The target is a carboxymuconolactone decarboxylase family protein from Actinomycetes, possibly a single domain of it: MARLTPVARRAAPPQVRAIYDDIFSPGRDPVAEPGTATGSPGDFWTVLANVPEIIVHARAFADDFVRSTSRELSRAQRELVIVRAAFNVESRFEYSQHRKFLRATGYPEEKADEIPVWTTSTAFSPQERVLLALTDEISLGGGRSQDITYDRLRAHFSEVAIVEASYIAAQYVMFGLLCRSLQLEYDAIPERCEEVTPQ

The starting binder is a 120-residue nanobody, numbered sequentially along its chain rather than by an antibody scheme: EVQLVESGGGLVQPGGSLRLSCTTSTSVFSEMAFGWYRQAPGKQRELVASISDEGITNYADSMKGRFTISRDNARNTVFLEMNNLTTEDTAVYYCNALLIRFGYMYDEYWGQGTQVTVSS

Modelled complex:
């Protein structure tokens, strides 16, 4: 159960209502009918809607960096970074959602199951391994990246792609910390988003 | 509203073949990723095969070479061709669809399942 009060549609300003219509279907009040129309948790949007600019920015970020077809990183590469960042900050919501998005790109599930142990796994290409290393330096190492990591990044990626990967990793550390601190991973819907559970 | 309807299950002898179909009516079929999952009695649901909106396929290792997933966007249908079936393939098979609309929301759909029984 979220720590703060979600914003009901009736109380929401127009820019929030427009985002609600896109996420939860036109006219639906996501507080009275929790989750998305298909049962996905909605607390991230409805609780953070207490500051409308936050969900406006979160939507813009998702459009430009997660959903976009015009980034130098592929959808699969971006979701790989997000899944690893979510795993590292222990955000079950973000991990579960982005495992689904990674699968939707055609990424093999058995390979994705090895993301938690990528350092000992043989499943990942050199390009994937350096993205995972960068993600760990950001999400676990506090941004203390090694010169060798950047040497290897430059061998595989343009500077634009490196900035994209770094920004996405840092953004999902921030989203994950918010989800955990505000307890946004829990809502009142009868079904939880548990697509992948190790064990 | 998207509904997934599986068909093609049934009883088959070991070494036999079946073709499962998952049909839906939606204007966004070509934007969806699909998967076939199965659940045997007493076991967890497991992925069998998946196909992305761009047609990229993946298979669980134990299914590779025996099963083929495909999609027909013109008929809003996803197929699973299953060959060389064994009794270990006995399970309820589920169609799954995932639509990622704006990168921050998804819709996930499940069919009701179709029974596959491999028995002599």
């Amino acid at each position: 159960m979220a720590r703060l009060t979600p914003v009901a549609r009736r109380a929401a300003p127009p820019q929030v209502r427009a985002i609600y219509d896109d996420i939860f279907s036109p006219g639906r009040d996501p507080v009275a009918e929790p989750g998305t129309a298909t049962g996905s948790p909605g607390d991230f949007w409805t609780v953070l809607a207490n500051v409308p600019e936050i969900i406006v920015h979160a939507r813009a970020f998702a459009d430009d960096f997660v959903r976009s077809t015009s980034r130098e990183l592929s959808r699969a590469q971006r979701e790989l970074v997000i899944v690893r960042a979510a795993f590292n900050v222990e955000s079950r919501f973000e991990y579960s959602q982005h495992r689904k998005f990674l699968r939707a790109t055609g990424y093999p599930e058995e390979k994705a199951d090895e993301i938690p142990v990528w350092t000992t796994s043989t499943a990942f290409s050199p390009q994937e391994r350096v993205l995972l290393a960068l993600t760990d330096e950001i999400s676990l190492g506090g941004g203390r990246s090694q010169d060798i990591t950047y040497d290897r990044l430059r061998a595989h990626f343009s500077e634009v792609a490196i900035v994209e990967a770094s920004y996405i990793a840092a953004q999902y550390v921030m989203f994950g910390l918010l989800c955990r601190s505000l307890q946004l991973e829990y809502d009142a819907i009868p079904e939880r988003c548990e697509e992948v559970t190790p064990q | 509203e998207v509904q997934l309807v599986e068909s093609g299950g049934g009883l088959v002898q070991p070494g036999g073949s079946l073709r499962l179909s998952c049909t839906t009516s939606t204007s966004v079929f070509s934007e969806m990723a699909f998967g076939w999952y199965r659940q045997a009695p007493g076991k967890q649901r497991e992925l069998v095969a998946s196909i992305s909106d761009e047609g990229i396929t993946n298979y669980a290792d134990s299914m590779k070479g025996r099963f083929t997933i495909s999609r027909d966007n013109a008929r809003n249908t996803v197929f699973l061709e299953m060959n060389n079936l064994t009794t270990e393939d006995t399970a309820v098979y589920y169609c799954n669809a995932l639509l990622i609309r704006f990168g921050y929301m998804y819709d996930e759909y499940w069919g009701q399942g179709t029974q596959v029984t491999v028995s002599s």

The site is largely helical. The binder's CDR3 lies against target Ile23, Trp45, Ala62 and the helical stretch from Gln97 to Ala104, and reaches a loop at Thr38 and Ser40. CDR2 and the framework cover target Arg103 to Glu110, while binder Asp53 forms a salt bridge with target Arg75. Every structure and binding outcome here comes from computation, not experiment.

## Candidate 1: the CDR3 tip

Scoring of Phe102→Ser, Tyr104→Asn and Met105→Ser places the candidate above the starting design in predicted binding. Binder Phe102 and Met105 rest on target Arg67 and Ile23 respectively, whereas the serines only graze the surface. Tyr104 lies against target Trp45 and Ala62; Asn104 meets Phe44, Trp45 and Phe93, and hydrogen-bonds to Glu94 and, through its backbone, Gln97. Smaller polar residues may let the loop settle better, though no substitution can be credited alone. All three pass into the current lead.

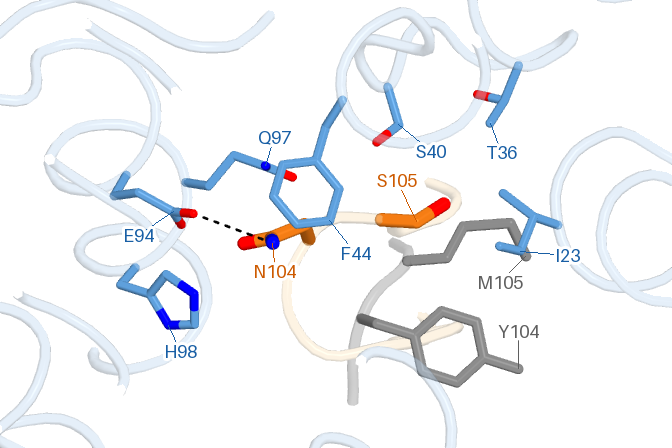
Tyr104→Asn and Met105→Ser near target Ile23, Phe44, Glu94 and Gln97, with old side chains gray, new ones orange and target residues blue. Each close-up shows one of several predicted models, with close polar atoms joined by dashes; the text follows the consensus of the predictions, so the two can differ.

## Candidate 2: along CDR3

In silico, affinity with Ile100→Pro, Asn104→Phe and Asp107→Ser falls far below the current lead's, and no reliable pose emerges. In the lead, binder Ile100 touches target Arg67 and Phe101, and Asp107 touches Thr38. Proline may constrain the loop, and phenylalanine cannot reproduce the side-chain hydrogen bonding of Asn104.

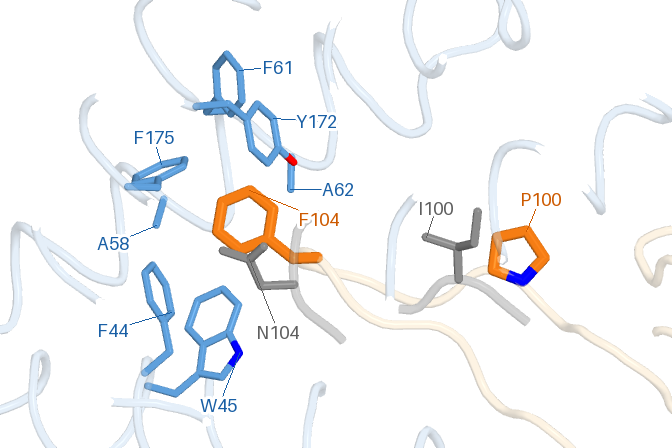
Asn104→Phe and Ile100→Pro with target Phe44, Trp45, Tyr172 and Phe175.

## Candidate 3: position 58 in CDR2

The binder bearing Asn58→Ala is predicted to engage the target far more tightly than the current lead does. Both side chains sit against target Pro108, but the variant regains starting contacts between binder Leu47, Asp61 and Leu98 and target Glu109, Glu110 and Lys100, respectively. A methyl group plausibly suits the nonpolar proline ring and lets the surrounding surface close in. Ala58 joins the lead.

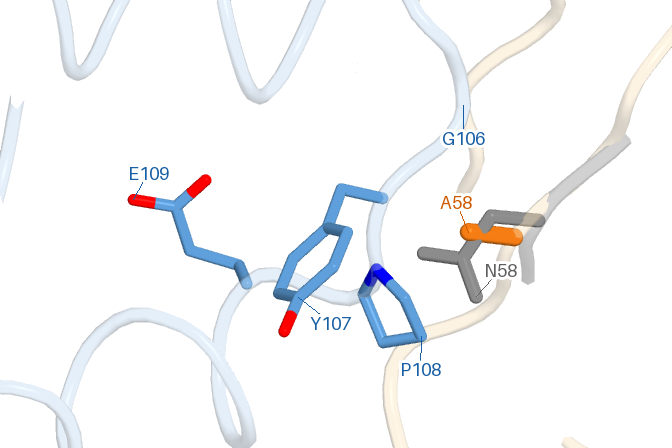
Asn58→Ala beside target Gly106, Tyr107, Pro108 and Glu109.

## Candidate 4: CDR2 and position 107

Asp53→Glu, Ala58→Tyr and Asp107→Ser together are predicted to be strongly affinity-reducing. Binder Glu53 loses the salt bridge to target Arg75, and Ser107 loses the hydrogen bonds to Thr36 and Thr38. Tyr58 spreads over target Gly106 to Pro108, but the pose shifts, exchanging several neighbouring contacts. Keeping the charge at 53 does not preserve the ion pair here.

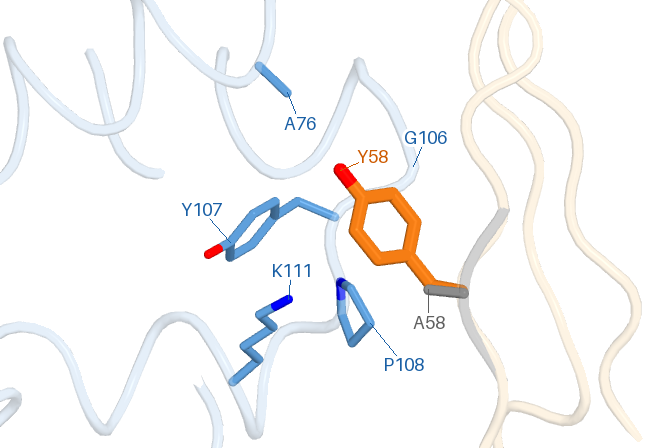
Ala58→Tyr near target Gly106, Tyr107 and Pro108, with the old binder overlaid on the new pose.

## Candidate 5: position 54 in CDR2

The computed outcome of Glu54→Trp is a large loss, with no dependable placement on the target. Binder Glu54 only brushes target Arg75, so direct contacts explain little; its negative charge may help at a distance.

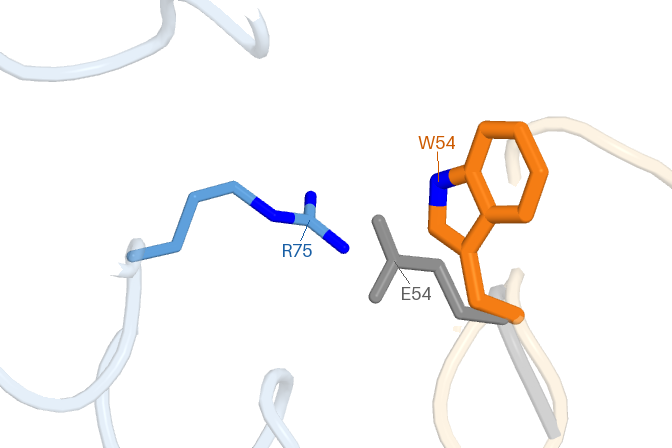
Glu54→Trp near target Arg75, overlaid on the earlier pose.

## Candidate 6: positions 52 and 98

Scoring of Ser52→Ile with Leu98→Gly puts predicted binding well below the current lead's and leaves the pose uncertain. Binder Ser52 fits against target Thr105, where a branched residue may be crowded. Glycine removes the side chain that rests on target Lys100.

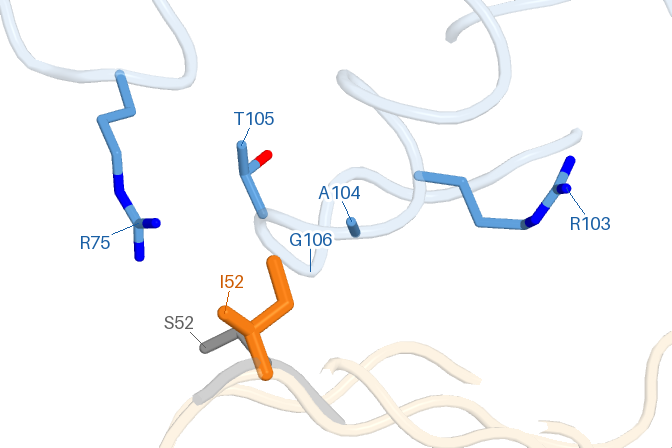
Ser52→Ile near target Ala104, Thr105 and Gly106, overlaid on the earlier pose.

## Candidate 7: positions 56, 105 and 106

With Ile56→Met, Ser105→Tyr and Tyr106→Trp, modelled affinity declines sharply and no convincing complex forms. In the lead, binder Ile56 touches target Gly106 and Ser105 touches Ile23. Tyr106 hydrogen-bonds to the target's Thr36–Ser40 loop while lying against Gln97, Lys100 and Phe101. Larger rings may not fit this closely engaged stretch.

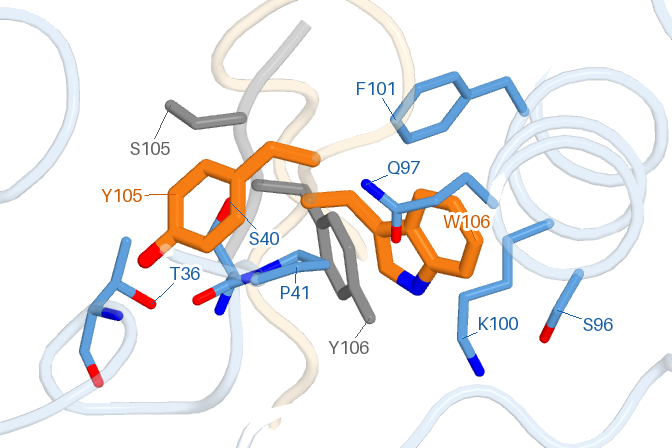
Tyr106→Trp and Ser105→Tyr near target Ser40, Gln97, Lys100 and Phe101, overlaid on the earlier pose.

## Candidate 8: positions 103 and 105

The binder bearing Gly103→Val and Ser105→Phe is expected to bind much less tightly than the current lead. Val103 trades glycine's backbone hydrogen bond to target Asp63 for bonds to His98 and Tyr172, and nestles among Phe44, Trp45 and Phe175. Phe105 extends beyond target Ile23 to Phe24 and Pro41, while binder Tyr106 loses its packing against Gly39 and Ser40. The added hydrophobic contact may come at the expense of the loop's fit.

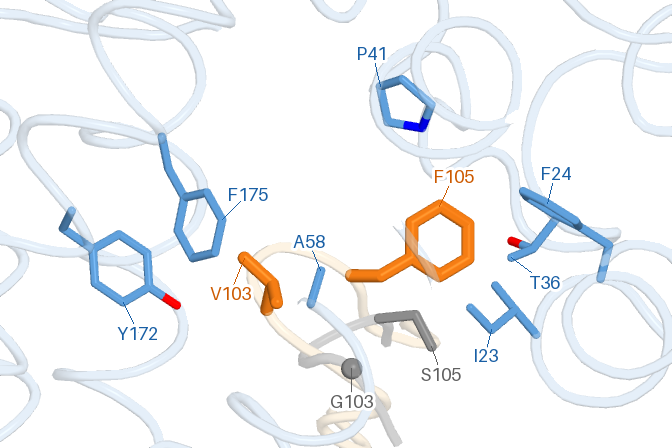
Gly103→Val and Ser105→Phe with target Ile23, Phe24, Tyr172 and Phe175, the old binder overlaid on the new pose.

## Candidate 9: a serine in CDR2

Glu54→Ser is classed as markedly affinity-reducing in the prediction, and its pose is unresolved. Since a small residue fares as poorly as tryptophan, bulk alone is an unlikely cause. Loss of charge near target Arg75 fits both results, although the faint contact cannot establish it.

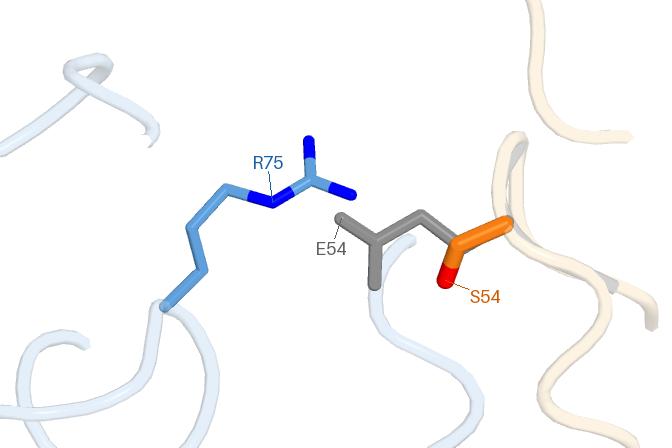
Glu54→Ser near target Arg75, overlaid on the earlier pose.

## Candidate 10: positions 104 and 109

The predicted result of Asn104→Leu with Tyr109→Gln is a substantial loss, without a trustworthy pose. In the current lead, binder Asn104 sits against target Ala62, Val66 and Phe101 and hydrogen-bonds to Tyr172. Leucine is similar in size but lacks the amide, and glutamine removes the ring that rests on target Thr38. Either could be responsible.

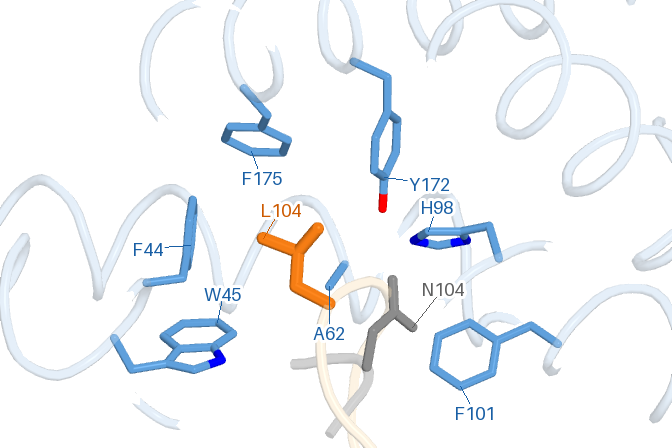
Asn104→Leu among target Trp45, Ala62, Phe101 and Tyr172.

## Candidate 11: positions 103 and 108

Scoring of Gly103→Trp with Glu108→Lys places the candidate far below the current lead in predicted binding, with no settled orientation. Tryptophan adds great bulk where the binder's backbone bonds to target Asp63. Lysine replaces a salt bridge to target Lys100 with likely repulsion.

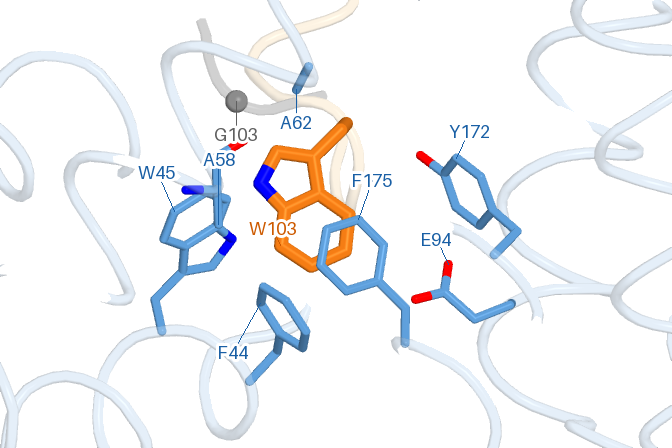
Gly103→Trp near target Phe44, Trp45, Tyr172 and Phe175, overlaid on the earlier pose.

## Candidate 12: the base of CDR3

In silico, the Leu98→Tyr variant's affinity drops steeply, and it cannot be placed reliably. Binder Leu98 lies against target Lys100, whose long hydrocarbon stem suits an aliphatic partner. A rigid ring probably fits this space poorly.

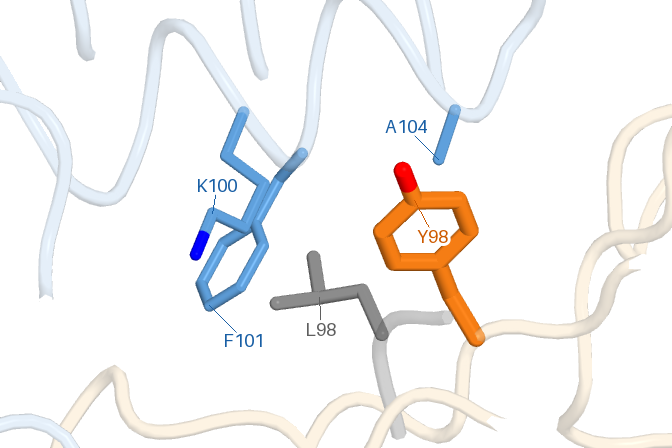
Leu98→Tyr beside target Lys100, Phe101 and Ala104.

## Candidate 13: positions 98 and 102

The binder bearing Leu98→Val and Ser102→His is modelled as engaging far more weakly than the current lead, in no well-defined pose. Valine may be too short to reach target Lys100, and histidine may disrupt the hydrogen bond from binder Ser102 to target Asp63.

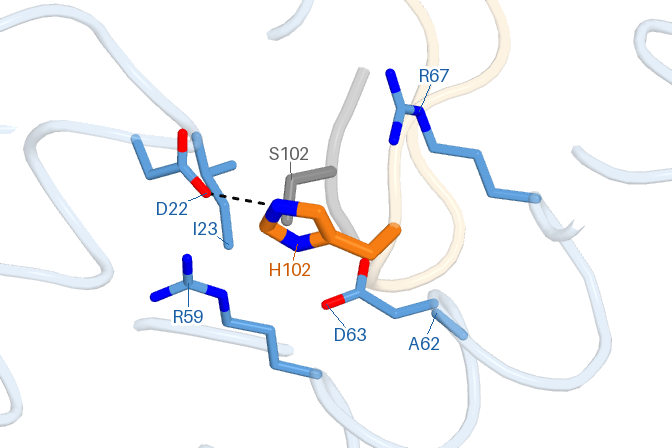
Ser102→His near target Arg59, Asp63 and Arg67.

## Candidate 14: position 52 in CDR2

Ser52→Asp is predicted to reduce affinity greatly and yields no credible pose. The substitution puts a charge where binder Ser52 meets target Thr105. Taken with the isoleucine candidate, this suggests a need for a small, neutral residue.

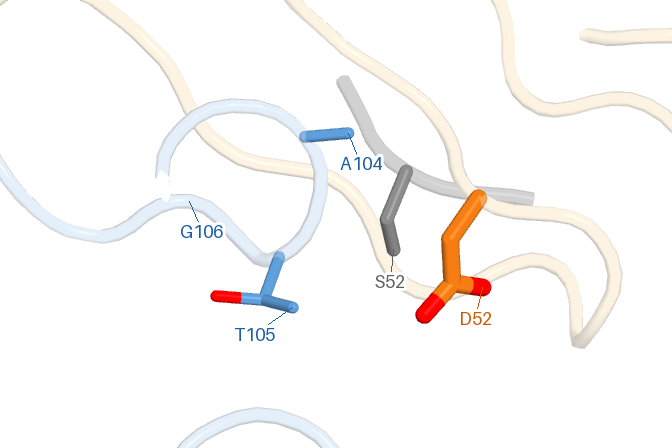
Ser52→Asp beside target Ala104, Thr105 and Gly106.

## Candidate 15: the CDR3 serines

The modelled outcome of Ser102→Tyr with Ser105→Thr is a large loss, and the binding mode is unclear. In the lead, these serines respectively bond to target Asp63 and touch Ile23. Both replacements keep a hydroxyl but add volume, which the loop may not accommodate.

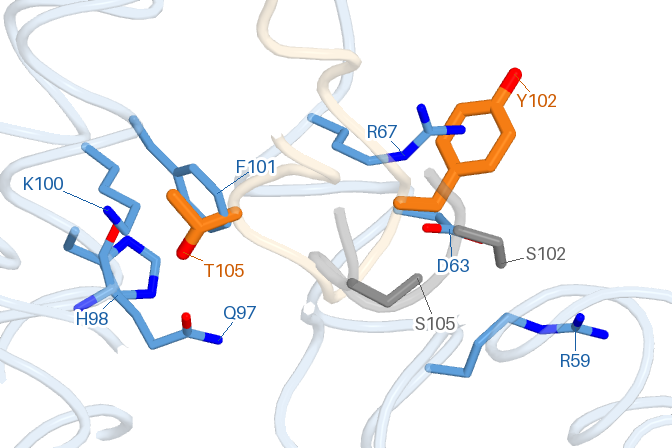
Ser102→Tyr and Ser105→Thr near target Asp63, Arg67 and Phe101, overlaid on the earlier pose.

## Candidate 16: positions 98, 103 and 104

Scoring of Leu98→His, Gly103→Glu and Asn104→Leu puts expected binding far beneath the current lead's, with no secure pose. Histidine brings a polar ring to target Lys100, glutamate brings like charge near target Asp63, and leucine cannot make the amide's bond to target Tyr172. Their effects cannot be separated.

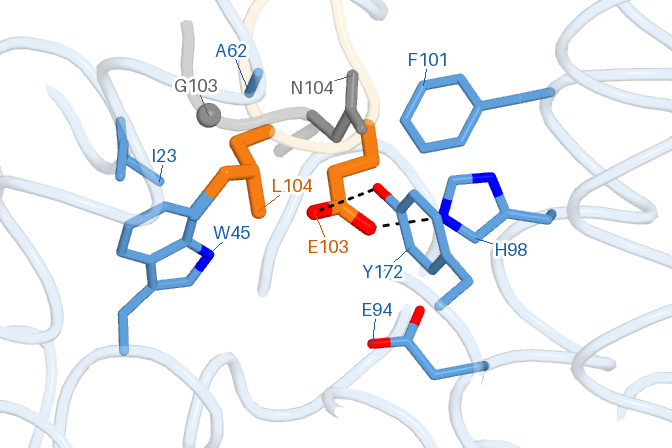
Asn104→Leu and Gly103→Glu among target Trp45, Glu94, His98 and Tyr172.

## Candidate 17: positions 50 and 98

In silico, affinity with Ser50→Asn and Leu98→Met improves over the current lead's. Binder Ser50 scarcely reaches target Arg103, whereas Asn50 rests against it and hydrogen-bonds to its backbone. Met98 keeps the contact with target Lys100. Binder Ser102 and Asn104 gain hydrogen bonds to target Trp45, and Gly103 to Tyr172, although binder Arg101 loses one to Arg67 and Tyr106 loses its packing against Gly39. The amide's longer reach is a plausible contributor, but neither substitution is tested alone. Both enter the lead.

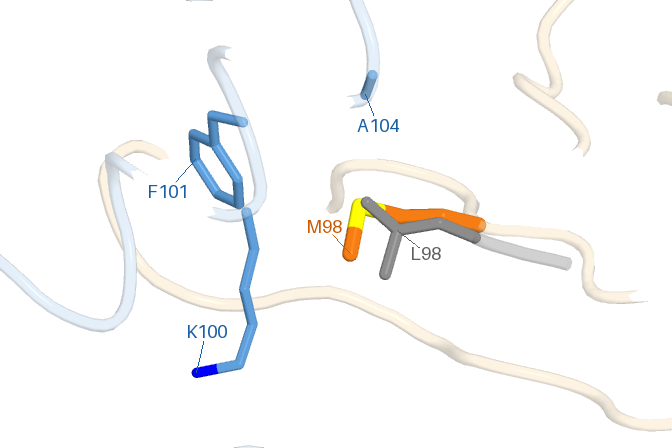
Leu98→Met beside target Lys100, Phe101 and Ala104.

## Candidate 18: position 106 in CDR3

The binder bearing Tyr106→Arg is predicted to engage much less tightly than the current lead. Tyr106 lies against target Ser40, Lys100 and Phe101, with backbone hydrogen bonds to Thr36 and Ser40. Arg106 instead bonds to target Ser25 in a different pose. The ring probably anchors CDR3, and a positive charge would be unwelcome beside target Lys100.

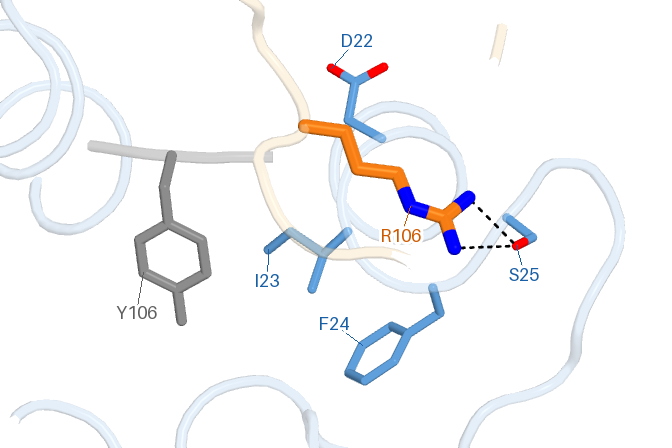
Tyr106→Arg near target Asp22, Ile23, Phe24 and Ser25, with the old binder overlaid on the new pose.

## The final design

The best design is candidate 17, which carries Ser50→Asn, Asn58→Ala, Leu98→Met, Phe102→Ser, Tyr104→Asn and Met105→Ser. It is predicted to bind far better than the start, through a confidently modelled interface.

Its sequence is: EVQLVESGGGLVQPGGSLRLSCTTSTSVFSEMAFGWYRQAPGKQRELVANISDEGITAYADSMKGRFTISRDNARNTVFLEMNNLTTEDTAVYYCNAMLIRSGNSYDEYWGQGTQVTVSS

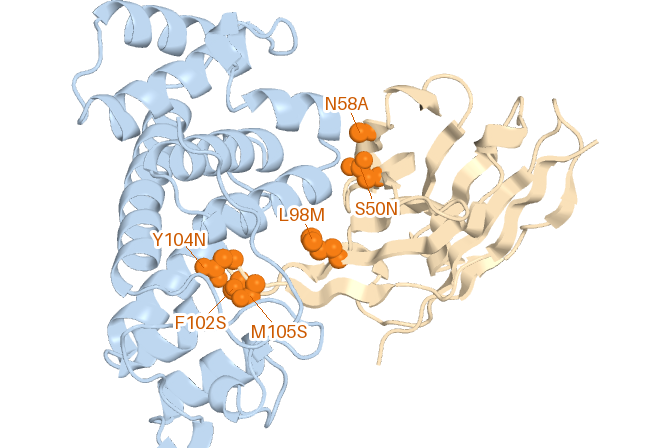
The final complex, with the target pale blue, the binder pale orange and side chains that differ from the start as orange spheres.

## What the target asks of a binder

The predictions favor a compact, polar CDR3 tip, with Ser102, Gly103, Asn104 and Ser105 hydrogen-bonding to target Trp45, Glu94, Gln97, His98 and Tyr172. This preference rests on grouped substitutions. Nearby, they favor tyrosine at binder position 106 and a flexible aliphatic residue at 98, both against target Lys100.

In CDR2, they favor alanine at 58 against target Pro108, a small neutral residue at 52 against Thr105, and acidic residues at 53 and 54 near Arg75. An amide at 50 that reaches the backbone of target Arg103 probably helps.

They argue against bulk at the CDR3 tip, a ring at 98, an acid at 52, removal of Glu54, and added positive charge near target Lys100.